The binder, a nanobody, covers a largely acidic surface of the molybdopterin synthase subunit MoaD, formed by two helical segments and their adjoining loops. All structures and binding outcomes described here are computed rather than measured.

Target sequence: MPITVRVPNILRQYTDDRASVPAEGKTVAEVIAHLEENHPGISQRILDENGSMRRYVNIYVNDNDVRFKENLHTAVPDGAEVSILPGVAGAVVEPSVQEDLSQLRTSAAGAQLGRQRSHRAR

Starting nanobody sequence: QVQLQESGGGLVQPGGSLRLSCAASHFEFVVFPMSWVRQAPGEGREWVSTIRGFTGTINYADSVKGRFTIARDNVKNTLYLLMDSLKSDDTAVYYCARDGLLRGSRTRWGQGTQVTVSS

Structure prediction before any mutation:
Amino acid sequence: MPITVRVPNILRQYTDDRASVPAEGKTVAEVIAHLEENHPGISQRILDENGSMRRYVNIYVNDNDVRFKENLHTAVPDGAEVSILPGVAGAVVEPSVQEDLSQLRTSAAGAQLGRQRSHRAR
Amino acid sequence: QVQLQESGGGLVQPGGSLRLSCAASHFEFVVFPMSWVRQAPGEGREWVSTIRGFTGTINYADSVKGRFTIARDNVKNTLYLLMDSLKSDDTAVYYCARDGLLRGSRTRWGQGTQVTVSS
């Protein structure tokens, strides 16, 4: 059963300006992984380089702040609402184009992923 | 430190099969796309296959499609590559790779496991 993810204003550039998007997953980590798959780049604002929650991001499963539960391993019930909130204002991060694996995939699998408009981070 | 350790390589005859494994630790495995990349002697690295963390969406290079199967076990934090119908062209060092998520993040690589296909 789909999860509803509430997206803060600063992240809506990744969701076509939608305040809510569907996702699936049985843990917060799975929900974020699914969210990234449908909205490339969104996880870089939520997670650090090893996939842990950034300090200035708060995540709730329904009414429960996951920092007081199991963090990313917190269970997400079917049909729950997962809210992503900024914890501290002011941090600005410009996306960058990564070169390693993406370039290898492009040359091996074809160029469907060409850069006609290039407004997305990966 | 992120750790990726490949195993399962070896010497096999043409037409044979091998199963590679990559044990992953020290990062949130399910969040990251995982890939196999190979490098034959004297050549550049060639992407083989990628599998997404949650949906399990899979892509293969044309050169291995239909012969190789990528899989992941998010409980055991392990990535697999089942290689069937092996050919001499498949001889290479095979690397497990974790794709980057963040701006400026780079791919993390294992040490590689040698696969040799020869009669």

Residues are numbered sequentially along each chain, not by an antibody scheme. In the starting design, CDR1 lies against target residues A29, L47, N50 and G51. CDR2 covers the target's E24 and G25 and the helix face from E30 to E37, while CDR3 reaches target E49. The framework and CDR3 also touch the target's C-terminal region.

## Variant 1: L102F

In CDR3, binder residue L102 only grazes target Q44. The L102F variant is predicted to be a better binder and becomes the best design so far.

The binder shifts, and the phenyl ring rests against target Q44 and D48. The larger, flatter side chain probably covers surface that leucine can hardly reach.

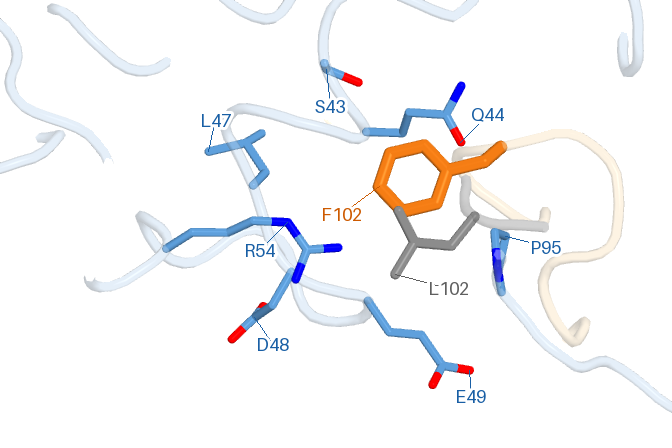
L102F near target Q44 and D48, with the old binder laid onto the new pose (old side chain gray, new side chain orange, target residues blue). Throughout, dashed lines are the polar contacts of just the one model drawn; the text counts only contacts that most of the models share.

## Variant 2: E28T/I58T

E28 in CDR1 shares a backbone hydrogen bond with target N50 and touches target G51 and L72, whereas I58 in CDR2 has no lasting contact. With E28T/I58T in place, predicted binding rises, and both changes are carried forward.

In an adjusted pose, T28 keeps the bond to N50 and adds one to the G51 backbone, while T58 stays out of contact. A short, uncharged hydroxyl side chain may suit this loop better than glutamate, although the effects of the two changes cannot be separated.

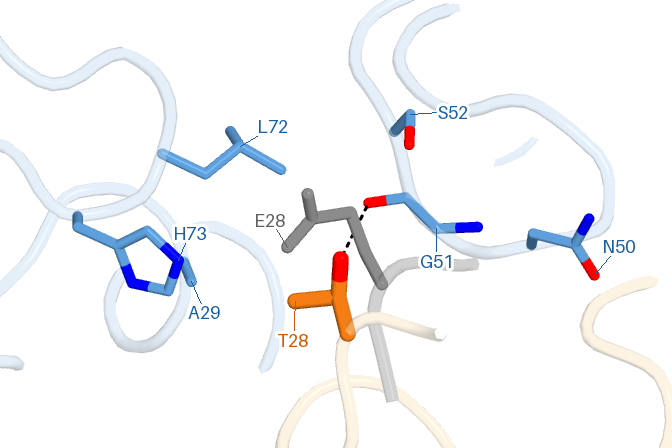
E28T beside target N50, G51 and L72.

## Variant 3: V30K/N59Q

V30 in CDR1 sits against target A29 and E30, and N59 in CDR2 has no regular partner. If the binder takes on V30K/N59Q, its engagement with the target is expected to be severely impaired, so neither change is kept.

The variant cannot be placed reliably on the target. Lysine may be too long for the space beside A29, despite the nearby acid, but a contribution from N59Q cannot be excluded.

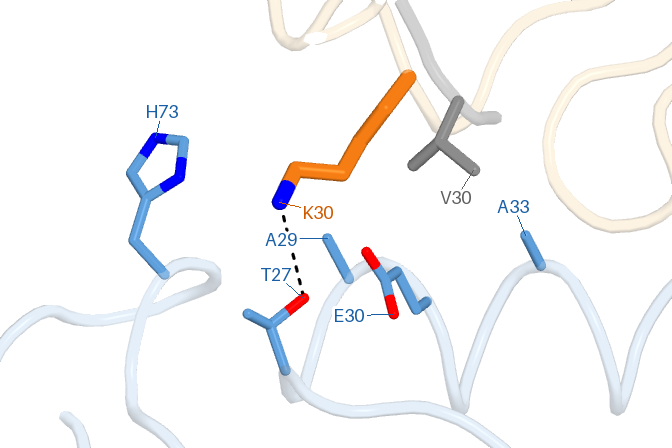
V30K near target A29, E30 and A33.

## Variant 4: R52N

R52 in CDR2 lies along target E37. R52N weakens the predicted affinity for the target, and arginine is retained.

N52 still touches E37, though the binder moves. Arginine's length and positive charge probably suit this acidic helix better, even without a modelled salt bridge.

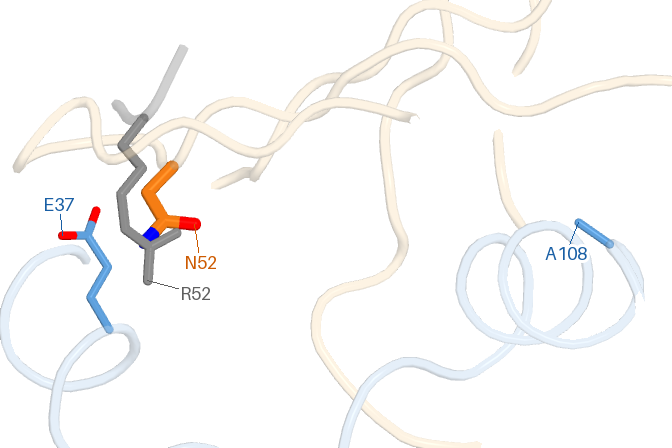
R52N with target E37 and A108.

## Variant 5: F54Y

F54 in CDR2 spreads over target E24, G25, E30, A33 and H34, and its backbone hydrogen-bonds to target E37. Following F54Y, the target is predicted to be bound about as well as by the best design so far, which keeps F54.

Y54 preserves these contacts in a shifted pose and adds a hydrogen bond to the G25 backbone. The ring appears to do the main work, and the new bond may only repay the cost of taking the hydroxyl out of water.

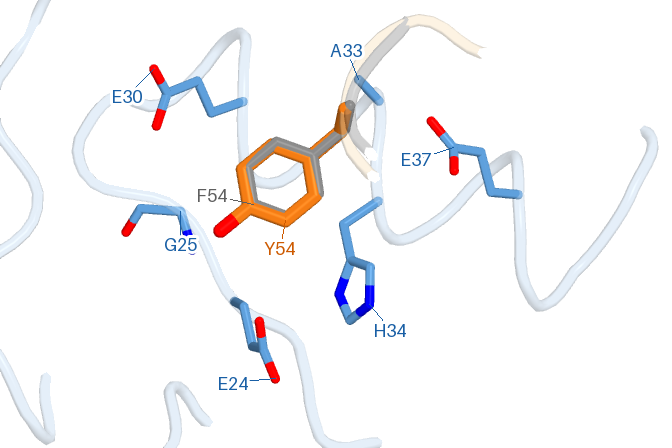
F54Y among target E24, G25, E30, A33, H34 and E37.

## Variant 6: F102Y

In the best design so far, binder F102 contacts target Q44, D48 and E49. The result for F102Y is that computed binding improves, and this variant becomes the basis for those that follow.

As the binder resettles, Y102 stays against Q44 and hydrogen-bonds to target R54, giving up the D48 and E49 contacts. The added hydroxyl probably helps by anchoring the ring to a polar partner.

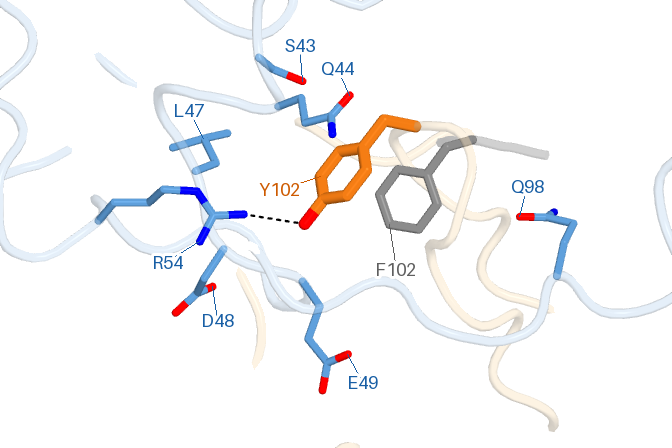
F102Y near target Q44, D48, E49 and R54.

## Variant 7: V31T

V31 in CDR1 nestles among target A29, A33 and L47. The V31T variant is predicted to be a far worse binder and is set aside.

T31 still meets A29 and L47 but loses A33. Because threonine is close to valine in size, the likely cause is polarity: a hydroxyl replaces a methyl group among side chains that cannot hydrogen-bond to it.

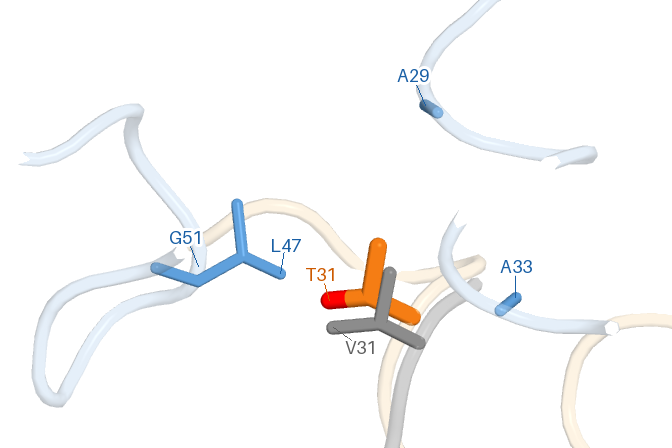
V31T among target A29, A33 and L47.

## Variant 8: T50S/R106S

Neither T50 in CDR2 nor R106 in CDR3 touches the target consistently. With T50S/R106S in place, modelled binding stays roughly level, and the pair is not adopted.

S50 remains out of contact, while S106 hydrogen-bonds to target E49 through both backbone and side chain. Elsewhere, binder D99 comes close to target D100, and repulsion between these acids may offset the new bonds.

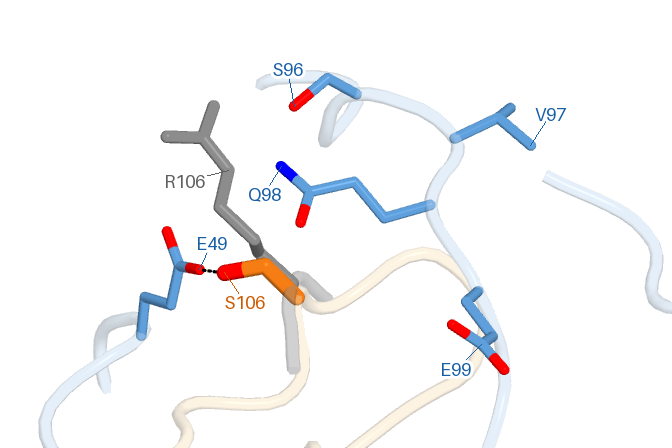
R106S near target E49, Q98 and E99.

## Variant 9: Y102K

Binder Y102 rests on target Q44 and hydrogen-bonds to target R54. If the binder takes on Y102K, its engagement is predicted to be impaired, so tyrosine stays.

K102 keeps the Q44 contact but lacks the bond to R54. The binder moves, and its R108 forms a salt bridge with target E49, which apparently does not compensate. A flexible, positive side chain is probably a poor substitute for a ring next to the target's arginine.

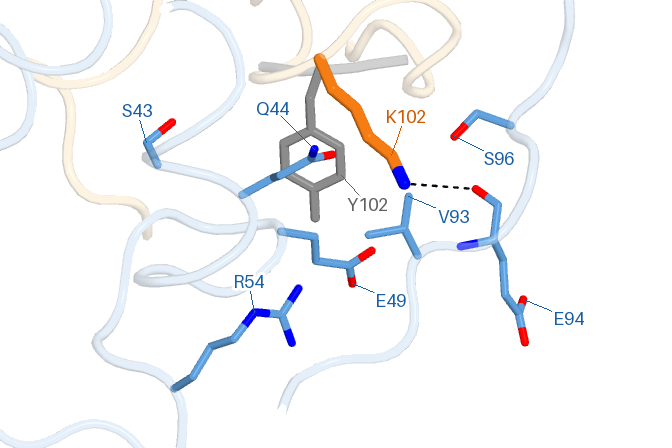
Y102K near target Q44, E49 and R54.

## Variant 10: R98I/G104D

In CDR3, R98 hydrogen-bonds to target N50 and the backbone of target E49, while G104 has no stable contact. R98I/G104D greatly weakens the computed affinity and is discarded.

No dependable model of the complex emerges. Isoleucine cannot make arginine's side-chain hydrogen bonds, and aspartate adds negative charge near an acidic target while restricting the loop. Either change could be responsible.

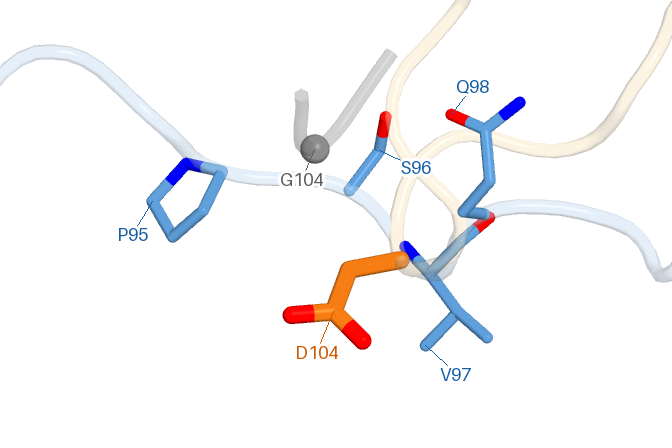
G104D near target P95, S96, V97 and Q98, with the variant laid onto the earlier design's pose.

## Variant 11: F32Y/Y102R

F32 in CDR1 lies against target N50 and G51, and Y102 in CDR3 engages target Q44 and R54. Following F32Y/Y102R, the target is expected to be bound far more weakly than by the best design so far, which is left unchanged.

Y32 touches G51 and hydrogen-bonds to the target backbone at D48, E49 and G51. R102 stays on Q44 and forms a salt bridge with target E94, as binder R108 does with E49. However, the binder shifts and loses the contacts of its V31, R98 and L101 with target A33, N50 and L47, respectively. These losses, together with the bond to R54, probably outweigh the new polar contacts, though neither change can be blamed alone.

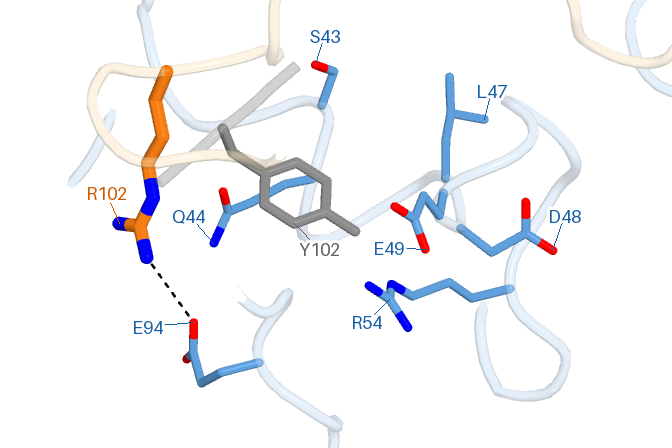
Y102R near target Q44, R54 and E94.

## Variant 12: G104Y

G104 in CDR3 makes no sustained contact with the target. The result for G104Y is that predicted binding holds about steady, and glycine is retained.

Y104 reaches target Q44, and binder W109 now touches the target's L101. There seems to be room for a large side chain here, but these peripheral contacts appear to add little.

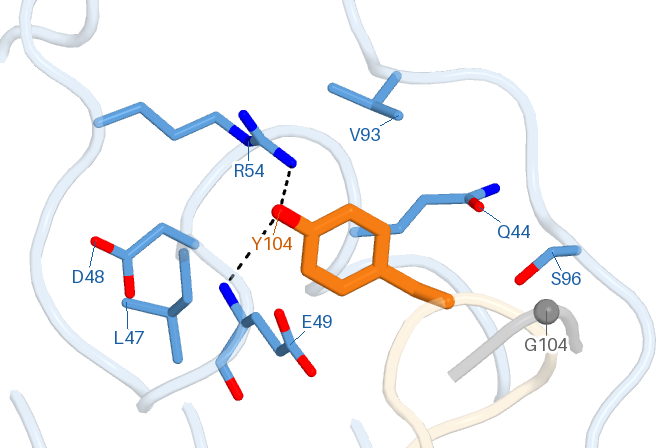
G104Y near target Q44, D48 and E49.

## Variant 13: R52Q/S105R

R52 in CDR2 contacts target E37, whereas S105 in CDR3 has no consistent partner. The R52Q/S105R variant is predicted to be a much worse binder, and both changes are dropped.

Its position on the target is too uncertain for contacts to be assigned. Losing R52 plausibly contributes, since R52N is also unfavorable, but the larger decline could reflect either the glutamine or S105R.

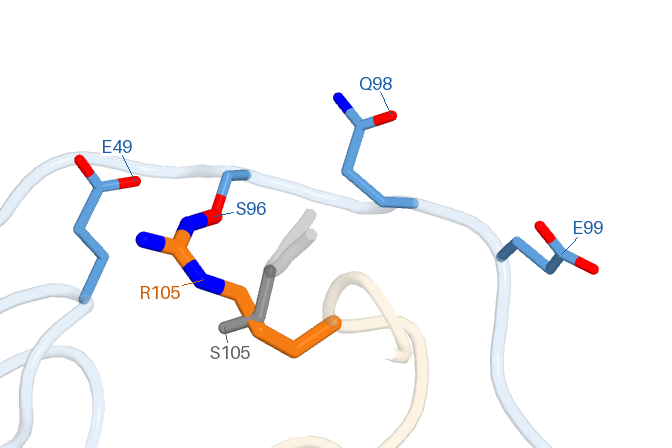
S105R near target E49, S96, Q98 and E99.

## Variant 14: T55N

T55 in CDR2 presses against target E37 and hydrogen-bonds to it through both backbone and side chain. With T55N in place, computed binding falls sharply, so threonine stays.

N55 bonds to target H34 instead of E37. Binder V31 also loses target A33, while binder W109 gains a contact with the target's L101. Threonine probably holds its hydroxyl and backbone in an arrangement that fits the glutamate and that asparagine does not reproduce.

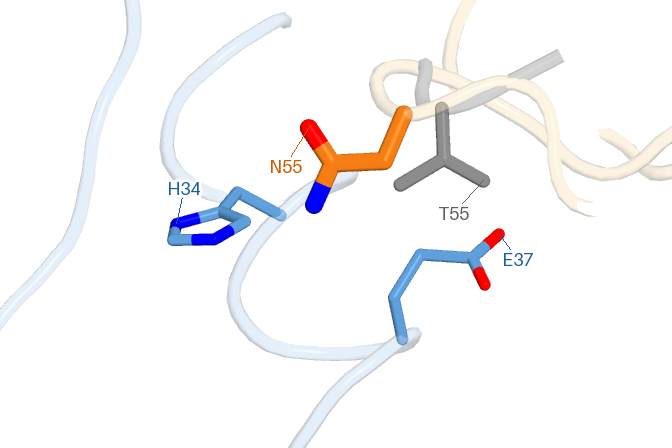
T55N beside target H34 and E37.

## Variant 15: G53R/T107E

G53 in CDR2 just brushes target E37, and T107 in CDR3 has no persistent contact. If the binder takes on G53R/T107E, its engagement is expected to be greatly impaired, and the pair is rejected.

The variant has no well-defined placement on the target. Arginine at position 53 may crowd the helix or distort the turn carrying binder F54 and T55, although the added negative charge of E107 could also matter.

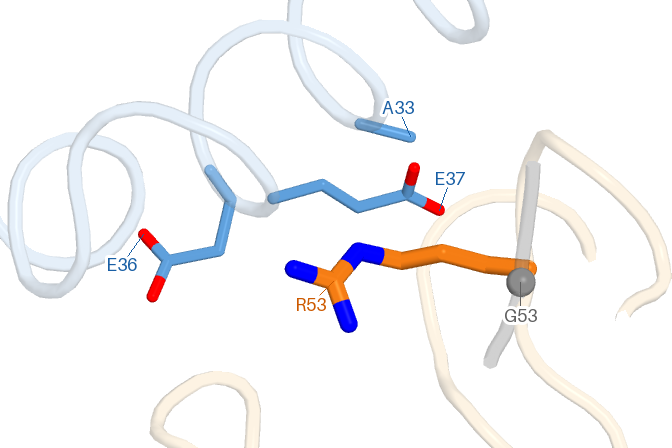
G53R near target A33, E36 and E37.

## Variant 16: N59H

N59 in CDR2 lies outside the stable interface. N59H leaves the predicted affinity essentially as it is and is not carried forward.

The binder's position changes, but H59 likewise finds no lasting partner, which probably explains the neutral result.

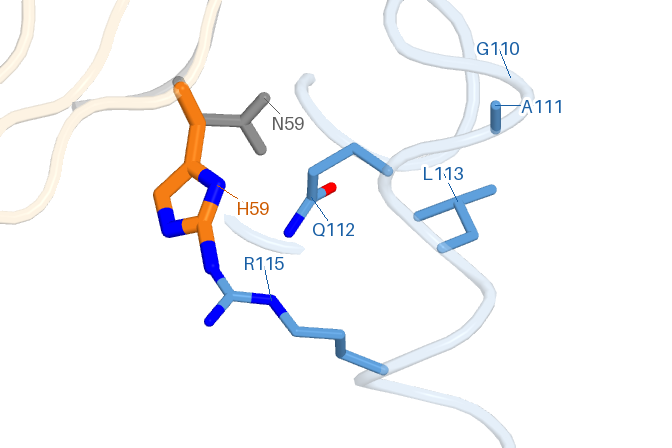
N59H with target A111, Q112, L113 and R115.

## The final design

The best design overall is variant 6, which differs from the start by E28T/I58T/L102Y and is predicted to bind far better.

Final nanobody sequence: QVQLQESGGGLVQPGGSLRLSCAASHFTFVVFPMSWVRQAPGEGREWVSTIRGFTGTTNYADSVKGRFTIARDNVKNTLYLLMDSLKSDDTAVYYCARDGLYRGSRTRWGQGTQVTVSS

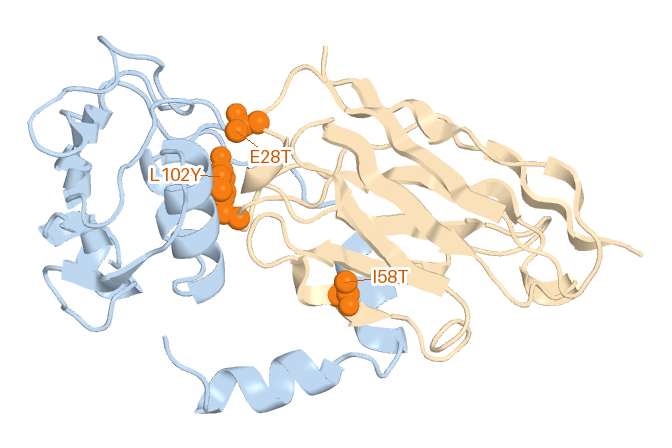
The whole final complex, with the target pale blue, the binder pale orange and the E28T/I58T/L102Y side chains as orange spheres.

The predictions favor a binder that holds both the target's A29 to E37 helix and its Q44 to R54 segment. The nonpolar patch of target A29, A33 and L47 calls for a small hydrophobic side chain at binder position 31, with V30 probably in support. Along the helix, the preferred binder residues are arginine at 52 and threonine at 55, both against target E37, and an aromatic ring at 54, where phenylalanine and tyrosine serve about equally.

On the other segment, binder position 102 favors an aromatic ring, especially a tyrosine that can rest on target Q44 and bond to R54. Binder T28, F32 and R98 hold the target loop around N50, although the evidence for these side chains, as for V30 and G53, comes only from paired changes.

The predictions argue against adding polarity at binder position 31, disturbing the residues that meet target E37, or replacing the ring at 102 with a positive side chain simply because the target is acidic. Extra contacts at the periphery bring little predicted benefit, and new hydrogen bonds or salt bridges appear to be a poor trade when they displace the central contacts.